# Minibinder mutations against a DUF1579 domain-containing protein

The target was a DUF1579 domain-containing protein from Pseudomonadota.

Target sequence: MDSTHALHRIRNALAVIALISALPAVATATEPPPSARCSAAEYRQFDFWIGEWDTFEMDAPNGSSIARAEISPIVDGCALHERYQQSDGLVGDSLLSFDPVRRQWQQTWITNRGSNMVLWGELRDGALVLEGEAHLHDGAMILQRITWRTEGDAVRETAVLSTNGGESWEPTFDVLFRKREAQADDPAAR

Starting binder sequence: MTEKERKVYDLVLNGTDEEAEKLTDEELEEIKEIVKKISRKRGLRGFALEGYAFISEAKKLRARRQ

All structures and binding outcomes here were predictions, with no experimental measurements behind them.

## R42H/K60V

The mutant R42H/K60V had higher predicted affinity than the starting design and was carried forward. In binder helix 3, His42 only grazed target Glu57, where Arg42 had formed a salt bridge. In helix 4, Val60 settled against target His137 and Asp138, whereas Lys60 had hardly reached His137. The new packing may have outweighed the lost bridge, but neither mutation was tried alone.

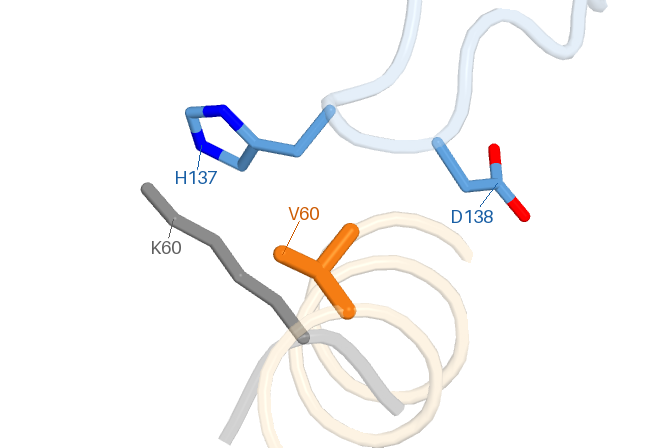
K60V is shown with the old side chain gray, the new one orange, and target His137 and Asp138 blue. These views use one predicted model apiece and draw its polar contacts as dashes; some don't hold up in repeat predictions, and the text doesn't count them.

## K36L

K36L brought a predicted gain and was kept. The helix 3 leucine gave up lysine's salt bridge to target Glu170 but still lay against that residue, and binder Arg40 gained contact with target Thr172. Nonpolar packing apparently served this position better than charge pairing.

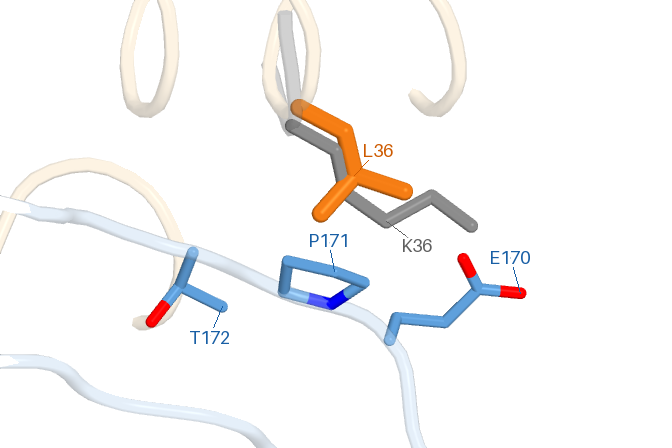
K36L is shown with target Glu170, Pro171 and Thr172.

## R45N/L49A

Predicted affinity was lower for R45N/L49A than for the best design so far, and the pair was dropped. In the binder's loop, Asn45 lost arginine's salt bridges to target Glu82 and Glu157 and its contact with Trp109. In helix 4, Ala49 largely vacated the target surface that leucine had covered at Ala134, Ile142 and Gln144. Either shortening could have been responsible.

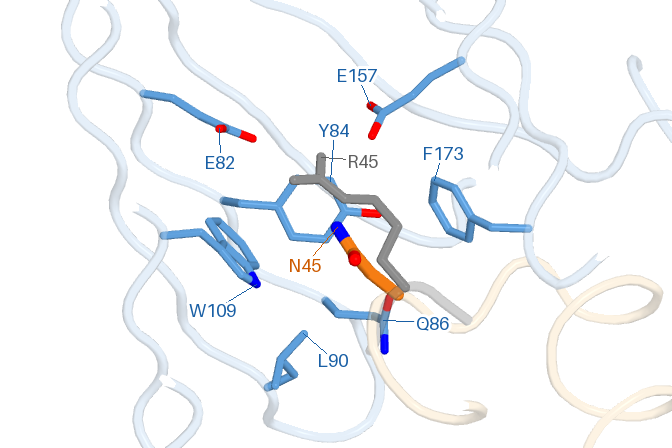
R45N is shown with target Glu82, Tyr84, Trp109, Glu157 and Phe173.

## H42K

H42K left predicted affinity about the same, so histidine stayed. In the best design so far, binder His42 hydrogen-bonded to target Glu57, and lysine made a salt bridge instead. Either polar interaction seemed adequate.

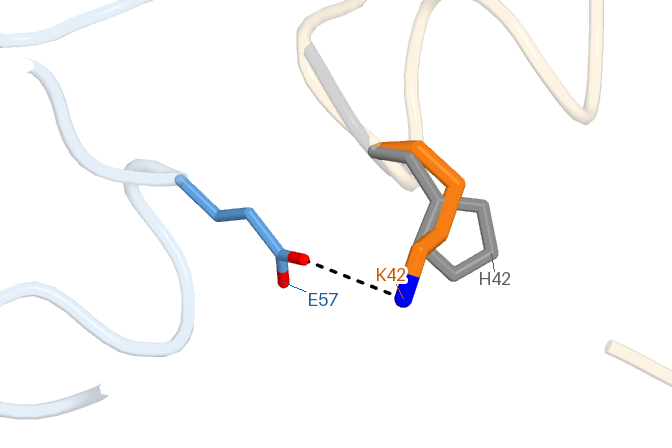
H42K is shown beside target Glu57.

## R40K

R40K made little predicted difference and was not kept. The helix 3 lysine retained contact with target Pro171 and the backbone-to-backbone hydrogen bond with Thr172. It lost arginine's hydrogen bond to the Pro171 backbone and its packing against Thr172, suggesting that these added little.

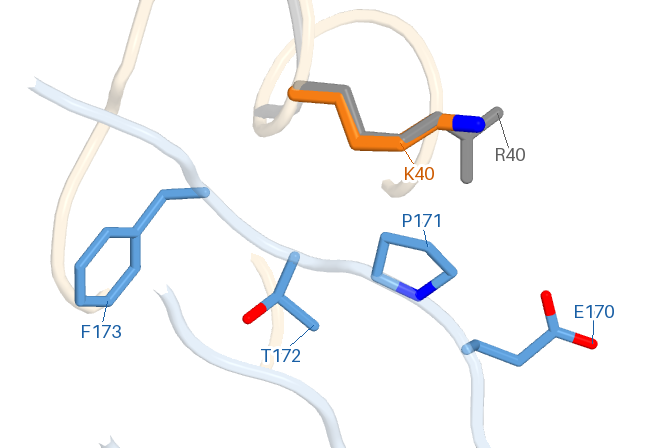
R40K is shown with target Pro171, Thr172 and Phe173.

## S39A/E57D

With S39A/E57D, predicted affinity held steady, and neither mutation was adopted. In helix 3, Ala39 replaced serine's hydrogen bond to the target Thr172 backbone with simple packing. In helix 4, binder Asp57 hydrogen-bonded to target His137, against which glutamate had rested. Both exchanges may have been neutral, or their effects may have cancelled.

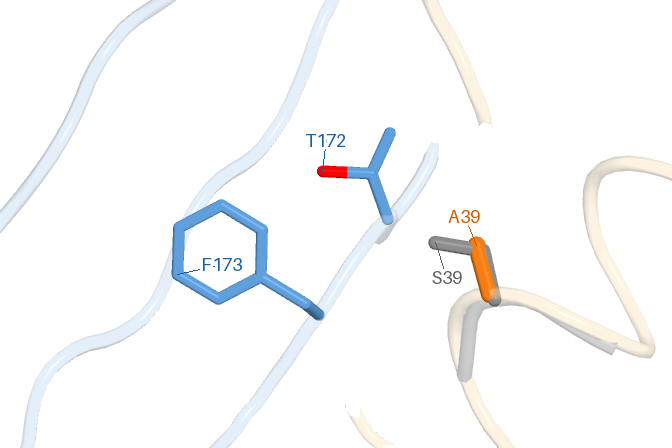
S39A is shown beside target Thr172 and Phe173.

## G43Y/L44T

A large predicted loss followed G43Y/L44T, which was discarded. In the binder's loop, Tyr43 lost glycine's light contacts with target Gln86, Phe173 and Val175, while Thr44 only brushed Gln86, where leucine had nestled. Binder His42 also lost its hydrogen bond to target Glu57. Glycine permits backbone shapes that other residues resist, so the loop may have been distorted, although the mutations were not separated.

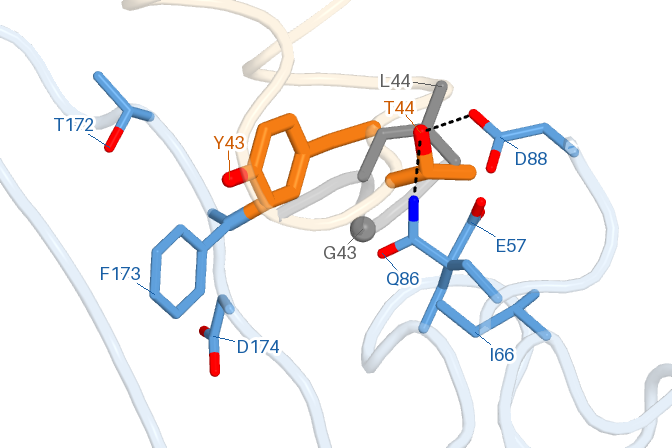
G43Y/L44T is shown with target Glu57, Ile66, Gln86, Asp88 and Phe173.

## R45Y/Y52M

R45Y/Y52M lowered predicted affinity and was set aside. Binder Tyr45 kept contact with the target's aromatic Tyr84, Trp109 and Phe173 and added Leu90 and Ile146, but its neutral ring could not form arginine's salt bridges. In helix 4, Met52 retained target Ile142 while losing Leu161 and Thr163. The added packing apparently could not repay the missing charge, the missing Tyr52 ring, or both.

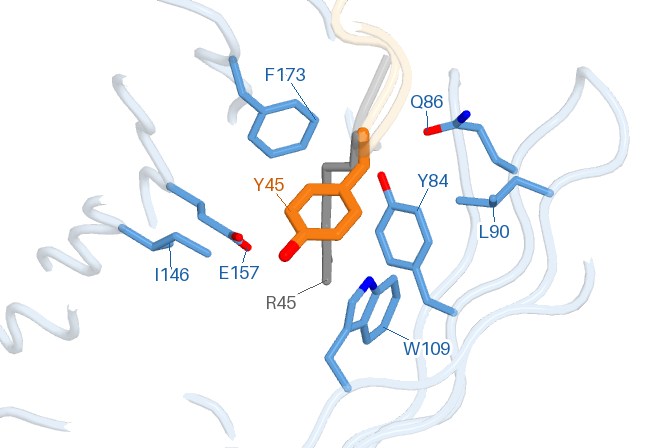
R45Y is shown with target Tyr84, Leu90, Trp109, Ile146, Glu157 and Phe173.

## R40L

Predicted affinity was higher with R40L, which joined the best design so far. Binder Leu40 preserved the contacts with target Pro171 and Thr172, including the backbone bond to Thr172, and also reached Phe173. The hydrogen bond to Pro171 disappeared, as did binder Leu44's contact with target Gln86. Since lysine had made little difference here, the benefit plausibly came from placing a branched hydrophobic group against the aromatic Phe173.

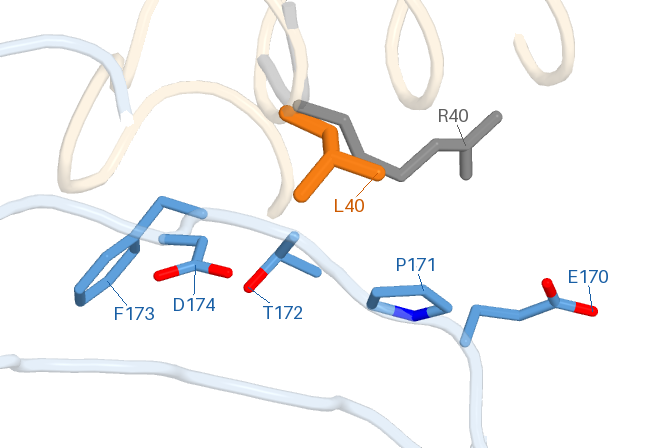
R40L is shown with target Pro171, Thr172 and Phe173.

## E57S

E57S produced no clear predicted change and was not retained. Binder Glu57 had both rested against target His137 and hydrogen-bonded to it, whereas the shorter serine scarcely reached it. That interaction appeared dispensable.

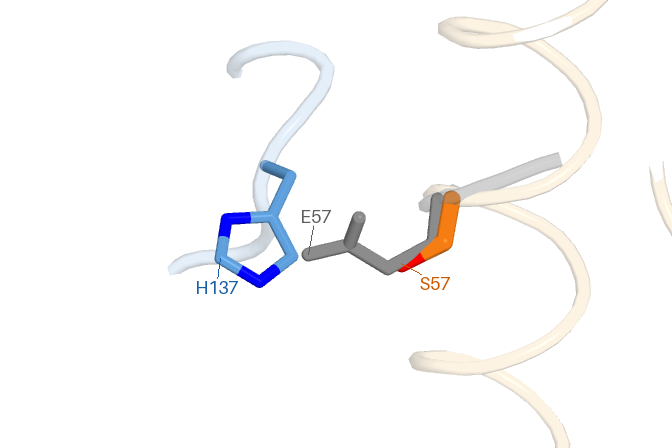
E57S is shown beside target His137.

## L36Q/S39D

The mutant L36Q/S39D had far lower predicted affinity and was rejected. Binder Gln36 made only faint contact with target Glu170, where leucine had lain. Asp39 met target Phe173 but lost serine's hydrogen bond to Thr172, and neighbouring binder Leu40 lost both its backbone bond to Thr172 and its Phe173 contact. A carboxylate, which is costly to bury, may have displaced helix 3 from this target strand, but Gln36 could also have contributed.

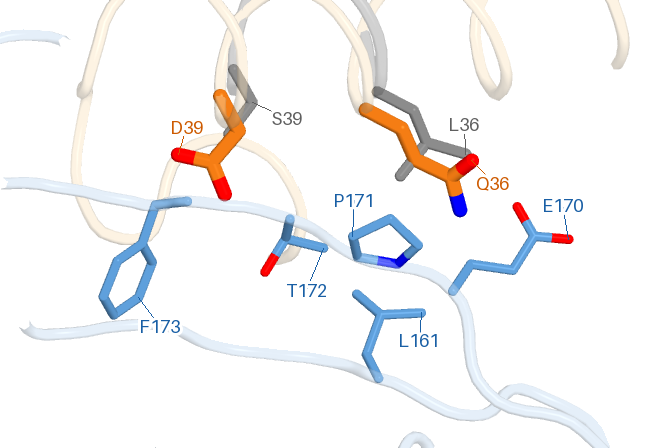
L36Q/S39D is shown with target Leu161, Glu170, Thr172 and Phe173.

## S56Q

S56Q was about neutral for predicted affinity, so serine remained. In helix 4, Ser56 had hydrogen-bonded to target Asp138 and to the backbones of His137 and Asp138. Glutamine kept the His137 backbone bond and lay against Leu136, His137 and Ala140, perhaps compensating for the lost Asp138 bonds.

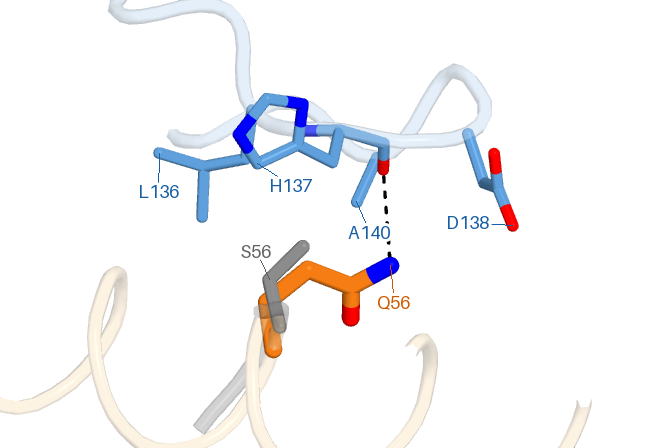
S56Q is shown with target Leu136, His137, Asp138 and Ala140.

## K41N/S56F

K41N/S56F gave a predicted loss and was dropped. Binder position 41, in helix 3, only skimmed target Glu57 before and after. Phe56 contacted target Leu136, Ala140 and Ile142 but made none of serine's hydrogen bonds. Elsewhere, binder Tyr9 and His42 lost their bonds to target Arg113 and Glu57, respectively. Because the tolerated glutamine had kept a bond to His137, lost hydrogen bonding at position 56 was a plausible cause, though S56F was not isolated.

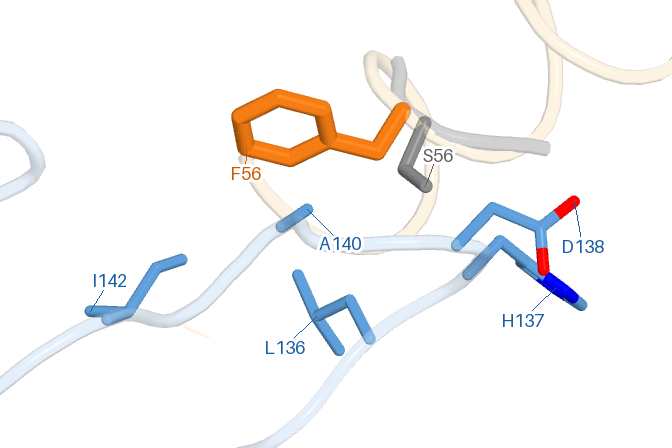
S56F is shown with target Leu136, His137, Asp138, Ala140 and Ile142.

## L49V

Predicted affinity hardly moved with L49V, and leucine was retained. Binder Val49 still met target Ile142 but no longer reached Gln144. A smaller hydrophobic residue seemed sufficient while the Ile142 contact survived.

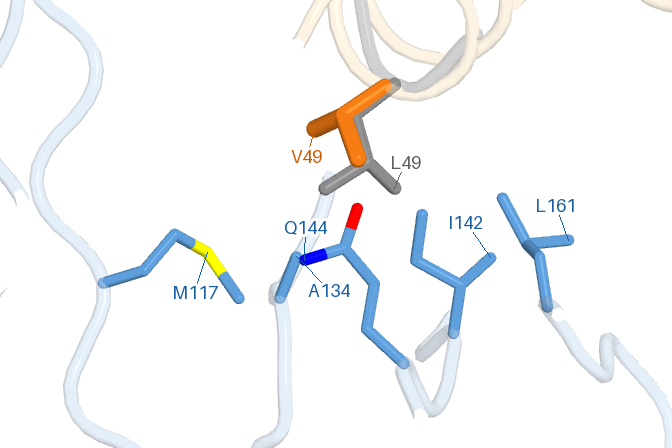
L49V is shown with target Ala134, Ile142 and Gln144.

## E57D

On its own, E57D left predicted affinity essentially unchanged and was not adopted. Binder Asp57 kept the hydrogen bond to target His137 without glutamate's packing. Like the serine result, this suggested a tolerant position.

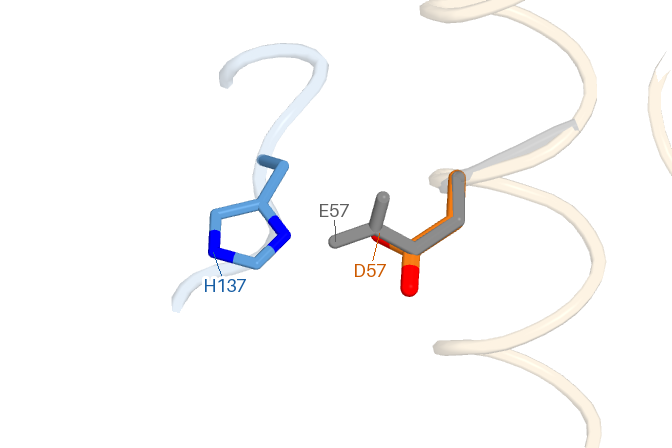
E57D is shown beside target His137.

## E50Q

E50Q yielded neither a predicted gain nor a loss, so glutamate stayed. In helix 4, Gln50 lost the hydrogen bond to target Ser115 and most contact with Arg113, while binder Leu49 gained contact with target Ala134. These contacts did not clearly explain the tolerance.

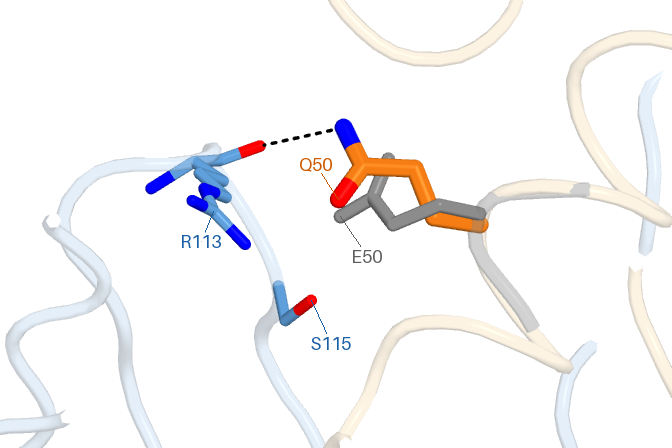
E50Q is shown with target Arg113 and Ser115.

## The final design: K36L/R40L/R42H/K60V

The best design overall carried K36L/R40L/R42H/K60V. Its predicted affinity was far higher than that of the starting design, and its interface was modelled with confidence.

Final binder sequence: MTEKERKVYDLVLNGTDEEAEKLTDEELEEIKEIVLKISLKHGLRGFALEGYAFISEAKVLRARRQ

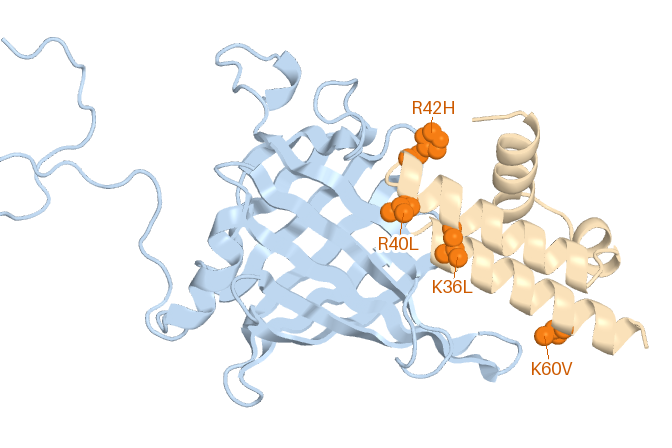
The final complex is shown with the target pale blue, the binder pale orange and the K36L/R40L/R42H/K60V side chains as orange spheres.

## What this target wants from a binder

Along helix 3, the predictions favored leucines at binder positions 36 and 40, lying against the target strand from Glu170 to Phe173 with the backbone bond to Thr172 intact. A small residue fitted position 39, and histidine or lysine at 42 partnered target Glu57. In the loop, they favored keeping Gly43, Leu44 and Arg45, whose long, charged side chain met both aromatic and acidic target residues.

Along helix 4, they favored a hydrophobic residue at 49 and tyrosine at 52 against target Ile142, with a hydrogen-bonding residue at 56 and probably valine at 60 beside target His137 and Asp138. Binder positions 50 and 57 tolerated the substitutions tried.

The changes to avoid were all inferred from paired mutations. The largest predicted losses accompanied bulk at 43 with threonine at 44, and an acid at 39 with glutamine at 36. Smaller losses accompanied removing the charge at 45 or the hydrogen bonding at 56.